User: How can a binder grip a surface where exposed strands set greasy side chains among both positive and negative charges? My target is the phosphocarrier protein FPr from Planctomycetaceae.

Target sequence: MSPIAHMSGTALISRPVKLNLAQGLHIRACSRVVALVGGFDGQMRIRYGNRSADASSMFDLMQLAALPGADLVLEGQGDGAEAVLDALERFFSQTSESAE

Starting nanobody: DVQLVESGGGLVQPGGSLRLSCAASGRISDNTYIGWFRQAPGKEREFVVAINGGGSTYDAVSLEGRFTISRDNAKNTVYLQINSLRPEDTAVYYCASFVLRSRRYLNYPSSYDYWGQGTLVTVSS

Structure prediction before any mutation:
Amino acid sequence: MSPIAHMSGTALISRPVKLNLAQGLHIRACSRVVALVGGFDGQMRIRYGNRSADASSMFDLMQLAALPGADLVLEGQGDGAEAVLDALERFFSQTSESAE
Amino acid sequence: DVQLVESGGGLVQPGGSLRLSCAASGRISDNTYIGWFRQAPGKEREFVVAINGGGSTYDAVSLEGRFTISRDNAKNTVYLQINSLRPEDTAVYYCASFVLRSRRYLNYPSSYDYWGQGTLVTVSS
């Protein structure tokens, strides 16, 4: 649930990305997503078709079951959302999660 | 290629409820966003709420959850439920849509390619 004062005046952004990680959105990749979102004071979602995940929730992310090549949509709201979206897009563009 | 027709506007009393409909024709996909905007007299068009083809919803922070969007895929129709109506909710309400192909700002009217003609909601005692 988005608090009103937290999000006043900020853009609500939707960005398509492709999941290039060779192992898909497996448990270590989900953990990395949570870490990249960590500290962000806003809303961040990842959508796969008609499934949606809170990007700060390991359980939600694992439930997406996104395979390599999946077309994802990143959706963010809050101050600093563009930086988090950029980091997530860079991570998903890699073929290996070894960059962390 | 998409036509949008709003309906359900009218005169209501403060504290009442109203449901607006947005009937869409044409192609609707999982990446189609449908949003509601409103324009009060003398003010700029304001984002209210949006829904995508997968059912995810996105609200304007300032509206305090009084506005609920839903979708009936069988009827290709999106609904806006407005509860606890206040005089400041008086506005023309517009339905709009776009298909996500690149980054878009959901709360910017310029992100939306197709617009309905609007339906007037008047809240007065």

Reply: It has to suit each patch without upsetting the next. Every structure and outcome here is a model's prediction, with nothing measured at the bench. Residues are numbered sequentially along each chain, not by an antibody scheme.

User: In CDR3, Arg103 lies against the target's Ile13 and Arg15 and forms a salt bridge with Glu82. Does R103E make binding worse or better?

Reply: Much better, the model predicts, so this becomes the baseline. Glu103 keeps the packing and pairs with Arg15, though it now sits near the like-charged Glu82. Turning repulsion from Arg15 into attraction apparently matters more.

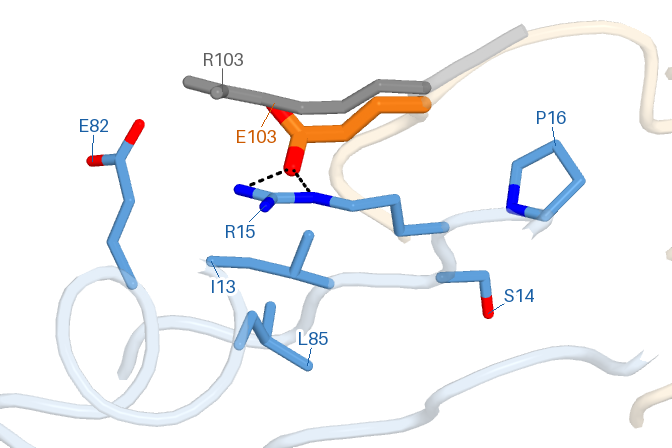
R103E beside the target's Ile13, Arg15 and Glu82, with the old side chain gray, the new one orange and target residues blue. Only one of the repeated predictions is pictured each time, with dashes for its possible hydrogen bonds; a bond that most other predictions lack is treated as absent in the text.

User: CDR2's Tyr58 touches the target's Leu12 and hydrogen-bonds to Glu75. Give me a call on Y58F: keep, cut, or indifferent?

Reply: Keep; predicted binding improves. Phe58 rests on Glu75 without the hydrogen bond, and the binder's Thr57 gains a backbone bond to the target's Arg45. Shedding the hydroxyl may let this stretch settle better.

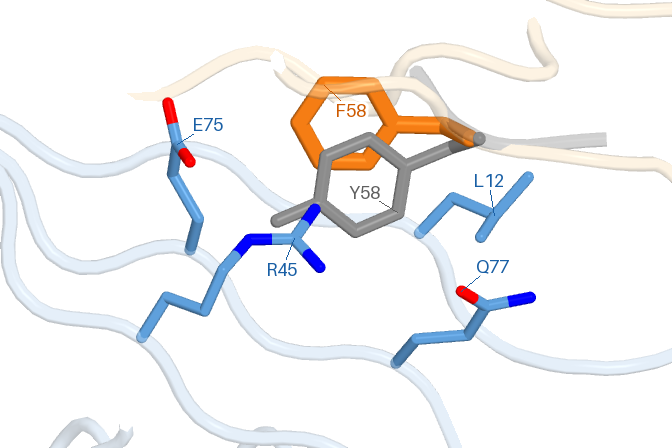
Y58F with the target's Leu12, Arg45 and Glu75.

User: Also in CDR2, Asn52 now hydrogen-bonds to the target's Glu75, while Gly54 has no steady partner. Is N52D with G54D an upgrade?

Reply: Yes, a predicted upgrade, and both carry forward. Asp52 forms a salt bridge with the target's Arg47 despite nearby Glu75, and Asp54 leans on Arg47 and Asn50. Binder residues 56 to 58 add contacts too. Acid near Arg47 plausibly helps, but this variant cannot divide the credit.

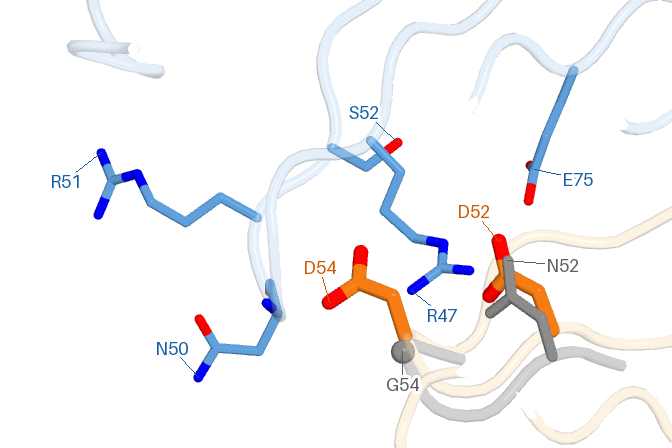
N52D and G54D near the target's Arg47, Asn50 and Glu75.

User: CDR1's Tyr33 hydrogen-bonds to the target's Ser14, Arg47 and Glu75, and Phe58 now touches Leu12, Glu75 and Gln77. Does Y33R with F58H cost us anything?

Reply: Yes, a large predicted loss, so the baseline stands. The model cannot place this variant reliably, leaving no new contacts to interpret and either mutation possibly responsible.

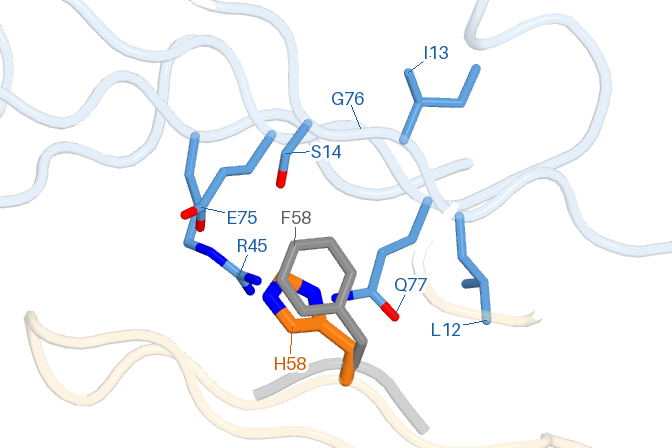
F58H, overlaid on the baseline pose, near the target's Leu12, Glu75 and Gln77.

User: Asp54 touches the target's Arg47 and Asn50, while CDR3's Tyr105 touches Ile13 and hydrogen-bonds to Glu82. Is binding worse or better with D54G plus Y105F?

Reply: Most likely neither, by prediction, and the baseline stays. Gly54 only grazes its neighbours, and Phe105 keeps Ile13 but loses Glu82. Unless the effects cancel, both the acid and the hydroxyl look dispensable.

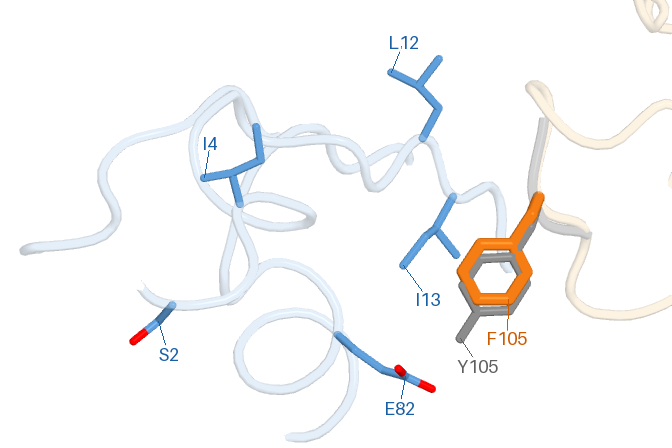
Y105F beside the target's Ile13 and Glu82.

User: Glu103 pairs with the target's Arg15, and CDR3's Asn107 touches Leu12. Keep, cut, or indifferent on E103R with N107D?

Reply: Cut; predicted binding worsens sharply. Asp107 still touches Leu12, but Arg103 faces Arg15 again, and CDR2 loses its hold on the target's Arg45 and Thr57's bond to Gln77. Restored repulsion fits the first variant, though N107D may contribute.

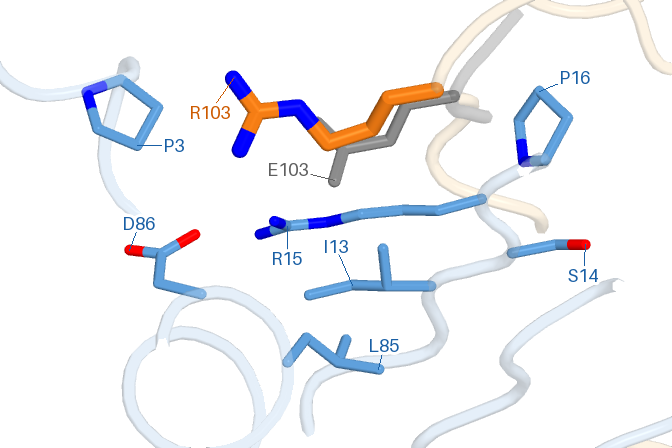
E103R near the target's Ile13 and Arg15.

User: Gly53 in CDR2 makes no lasting contact. Is G53P an upgrade?

Reply: No, more of a sidegrade in the model, so it is not adopted. Pro53 reaches the target's Arg47, while the binder's Asp30 loses its backbone bond to that residue. The two may offset each other.

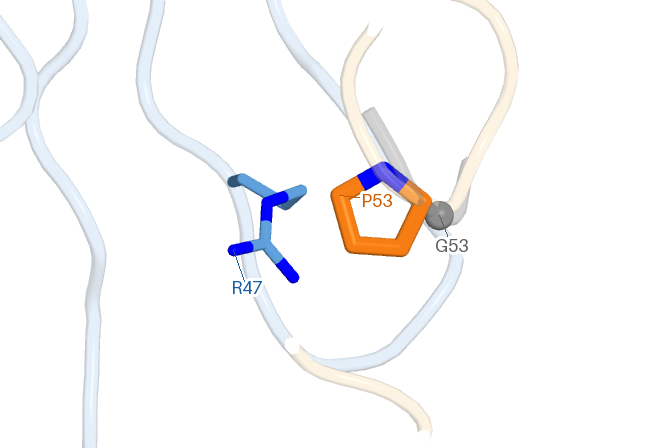
G53P beside the target's Arg47.

User: Glu103 lies along the target's Ile13 as well as pairing with Arg15. Does E103G cost us anything?

Reply: Yes, much of the predicted binding is lost, and no dependable pose emerges. Glycine removes both charge and packing, and might also loosen the loop.

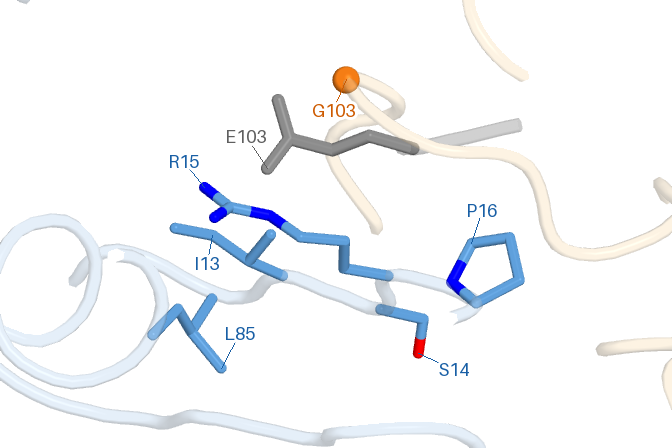
E103G, overlaid on the baseline pose, near the target's Ile13 and Arg15.

User: Besides its hydrogen bonds, Tyr33 presses against the target's Ser14 and Glu75. Does Y33S make binding worse or better?

Reply: Far worse, the model suggests. Ser33 holds no steady contact, the pose shifts, and the binder's Asp30 and Asn31 lose their bonds to the target's Arg47. Serine offers a hydroxyl but probably lacks the reach.

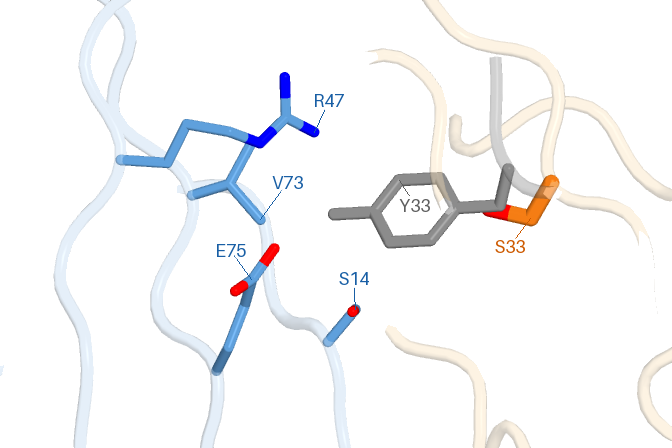
Y33S with the target's Ser14, Arg47 and Glu75.

User: What is your call on E103L, replacing the glutamate that meets the target's Ile13 and Arg15?

Reply: Cut; computed binding falls steeply. Leu103 still touches both, but the salt bridge goes, along with several CDR2 contacts. Since packing survives, this points to the negative charge as what matters.

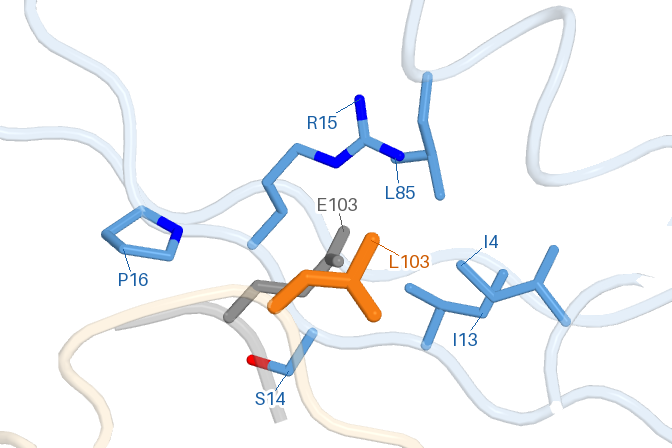
E103L beside the target's Ile13 and Arg15.

User: Thr57's backbone bonds to the target's Arg45 and Gln77, and Tyr105 contacts Ile13 and Glu82. Is T57P with Y105I an upgrade?

Reply: No, a predicted downgrade. Pro57 retains the backbone bonds, but Ile105 merely brushes Leu12 and Ile13, and the binder's Asn31 lets go of the target's Arg47. Phenylalanine seemed tolerated at 105, so losing the ring is a plausible cause, though proline may share the blame.

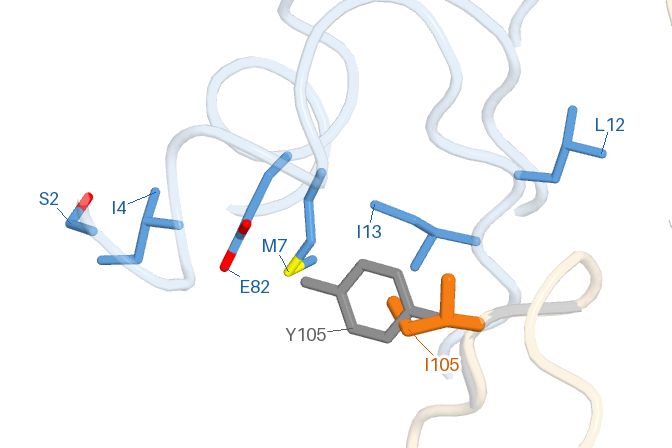
Y105I near the target's Leu12, Ile13 and Glu82.

User: Asp52 pairs with the target's Arg47 and sits against Glu75. Does D52E cost us anything?

Reply: Yes, binding is expected to weaken. Glu52 keeps the salt bridge, yet Tyr33 loses its bond to Arg47, and Ser56 and Thr57 lose contacts with the target's Arg45 and Gln77 respectively. The extra methylene probably disturbs a close fit.

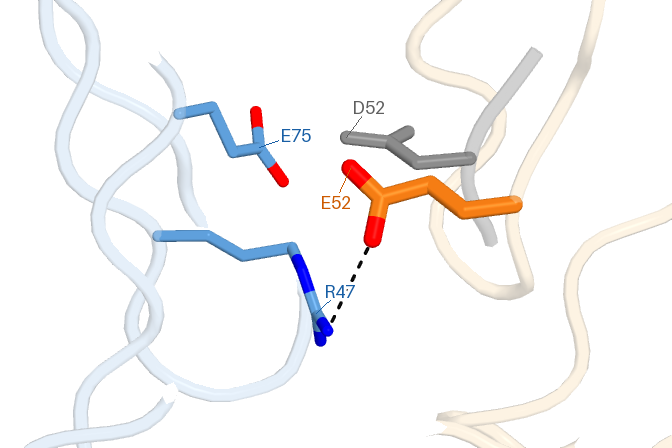
D52E with the target's Arg47 and Glu75.

User: Back to Tyr33, which links the target's Ser14, Arg47 and Glu75. Is binding worse or better with Y33V?

Reply: Much worse, according to the prediction. Val33 finds no lasting partner, and contacts with the target's Arg45 and Arg47 fall away elsewhere, although the binder's Asn107 gains a bond to Leu12's backbone. Like serine, valine seems too short for the gap.

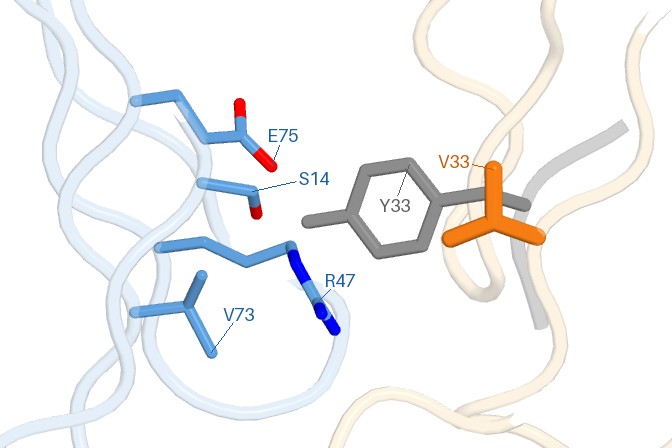
Y33V with the target's Ser14, Arg47 and Glu75.

User: CDR1's Asp30 bonds through its backbone to the target's Arg47. Keep, cut, or indifferent on D30S?

Reply: Indifferent; predicted binding is flat, and Asp30 stays. Ser30 makes the same backbone bond, which presumably needs no particular charge.

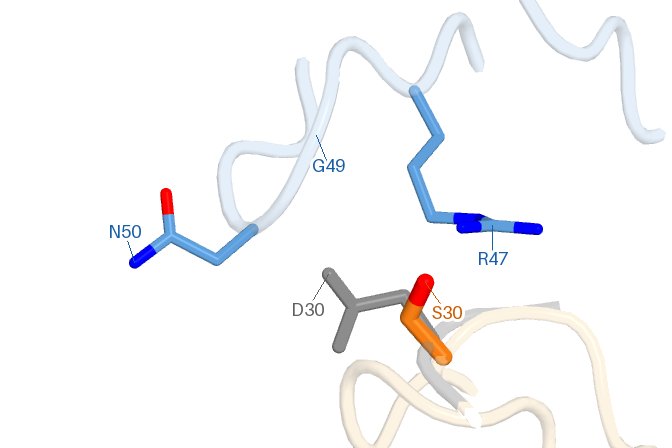
D30S near the target's Arg47.

User: Thr57 bonds to the target's Arg45 and Gln77, and Phe58 covers Leu12, Glu75 and Gln77. Is T57E with F58T an upgrade?

Reply: No, a downgrade in the model. Neither new residue engages steadily, and the binder's Ser56 comes off Arg45. The missing ring may have supported this stretch, but the two effects cannot be separated.

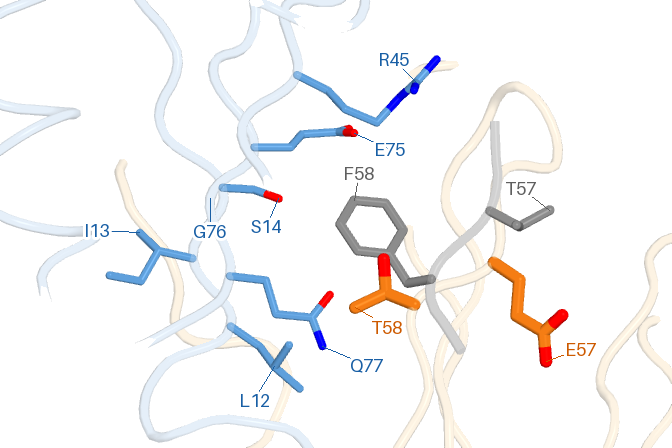
T57E and F58T near the target's Leu12, Arg45, Glu75 and Gln77.

User: Asp52 pairs with the target's Arg47, and Thr57 holds Arg45 and Gln77. Does D52A with T57V cost us anything?

Reply: Yes, predicted binding drops. Ala52 only skims Glu75, and Val57 scarcely reaches Arg45. Both the salt bridge and the backbone bonds disappear, and either loss could explain it.

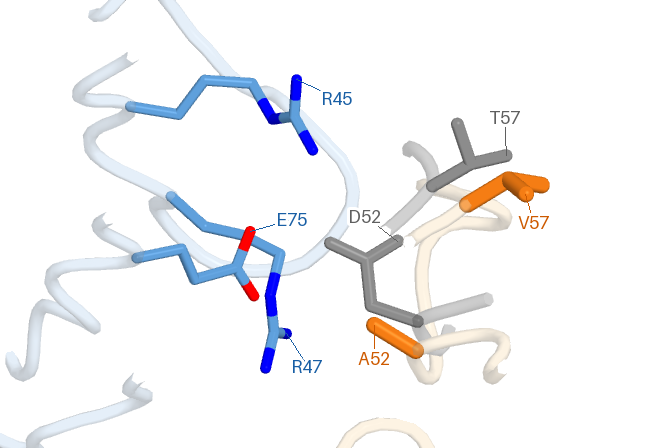
D52A and T57V with the target's Arg45, Arg47 and Glu75.

User: Which design comes out best, and what does this target want?

Reply: The baseline carrying R103E, Y58F, N52D and G54D, which has a confidently modelled interface and is predicted to bind far better than the start.

Final sequence: DVQLVESGGGLVQPGGSLRLSCAASGRISDNTYIGWFRQAPGKEREFVVAIDGDGSTFDAVSLEGRFTISRDNAKNTVYLQINSLRPEDTAVYYCASFVLRSERYLNYPSSYDYWGQGTLVTVSS

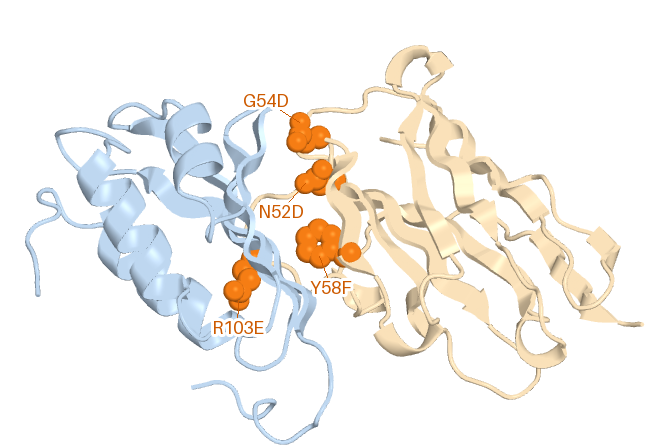
The whole final complex, with the target pale blue, the binder pale orange and the changed side chains as orange spheres.

The predictions favor glutamate at binder position 103 facing the target's Arg15, and tyrosine at 33 spanning Ser14, Arg47 and Glu75. They favor a short acid at 52 beside Arg47, phenylalanine at 58 over Leu12 and Glu75, and probably an aromatic ring at 105 against Ile13. Thr57's backbone bonds are worth preserving, as, presumably, are the untested ones from the binder's Arg104 and Leu106 to the target's Ser14 and Leu12. Binder positions 30, 53 and 54 look more forgiving.

They disfavor a positive or uncharged residue at 103, a small one at 33, and a longer acid at 52. Charge appears to help where it meets a target arginine and the side chain fits the space.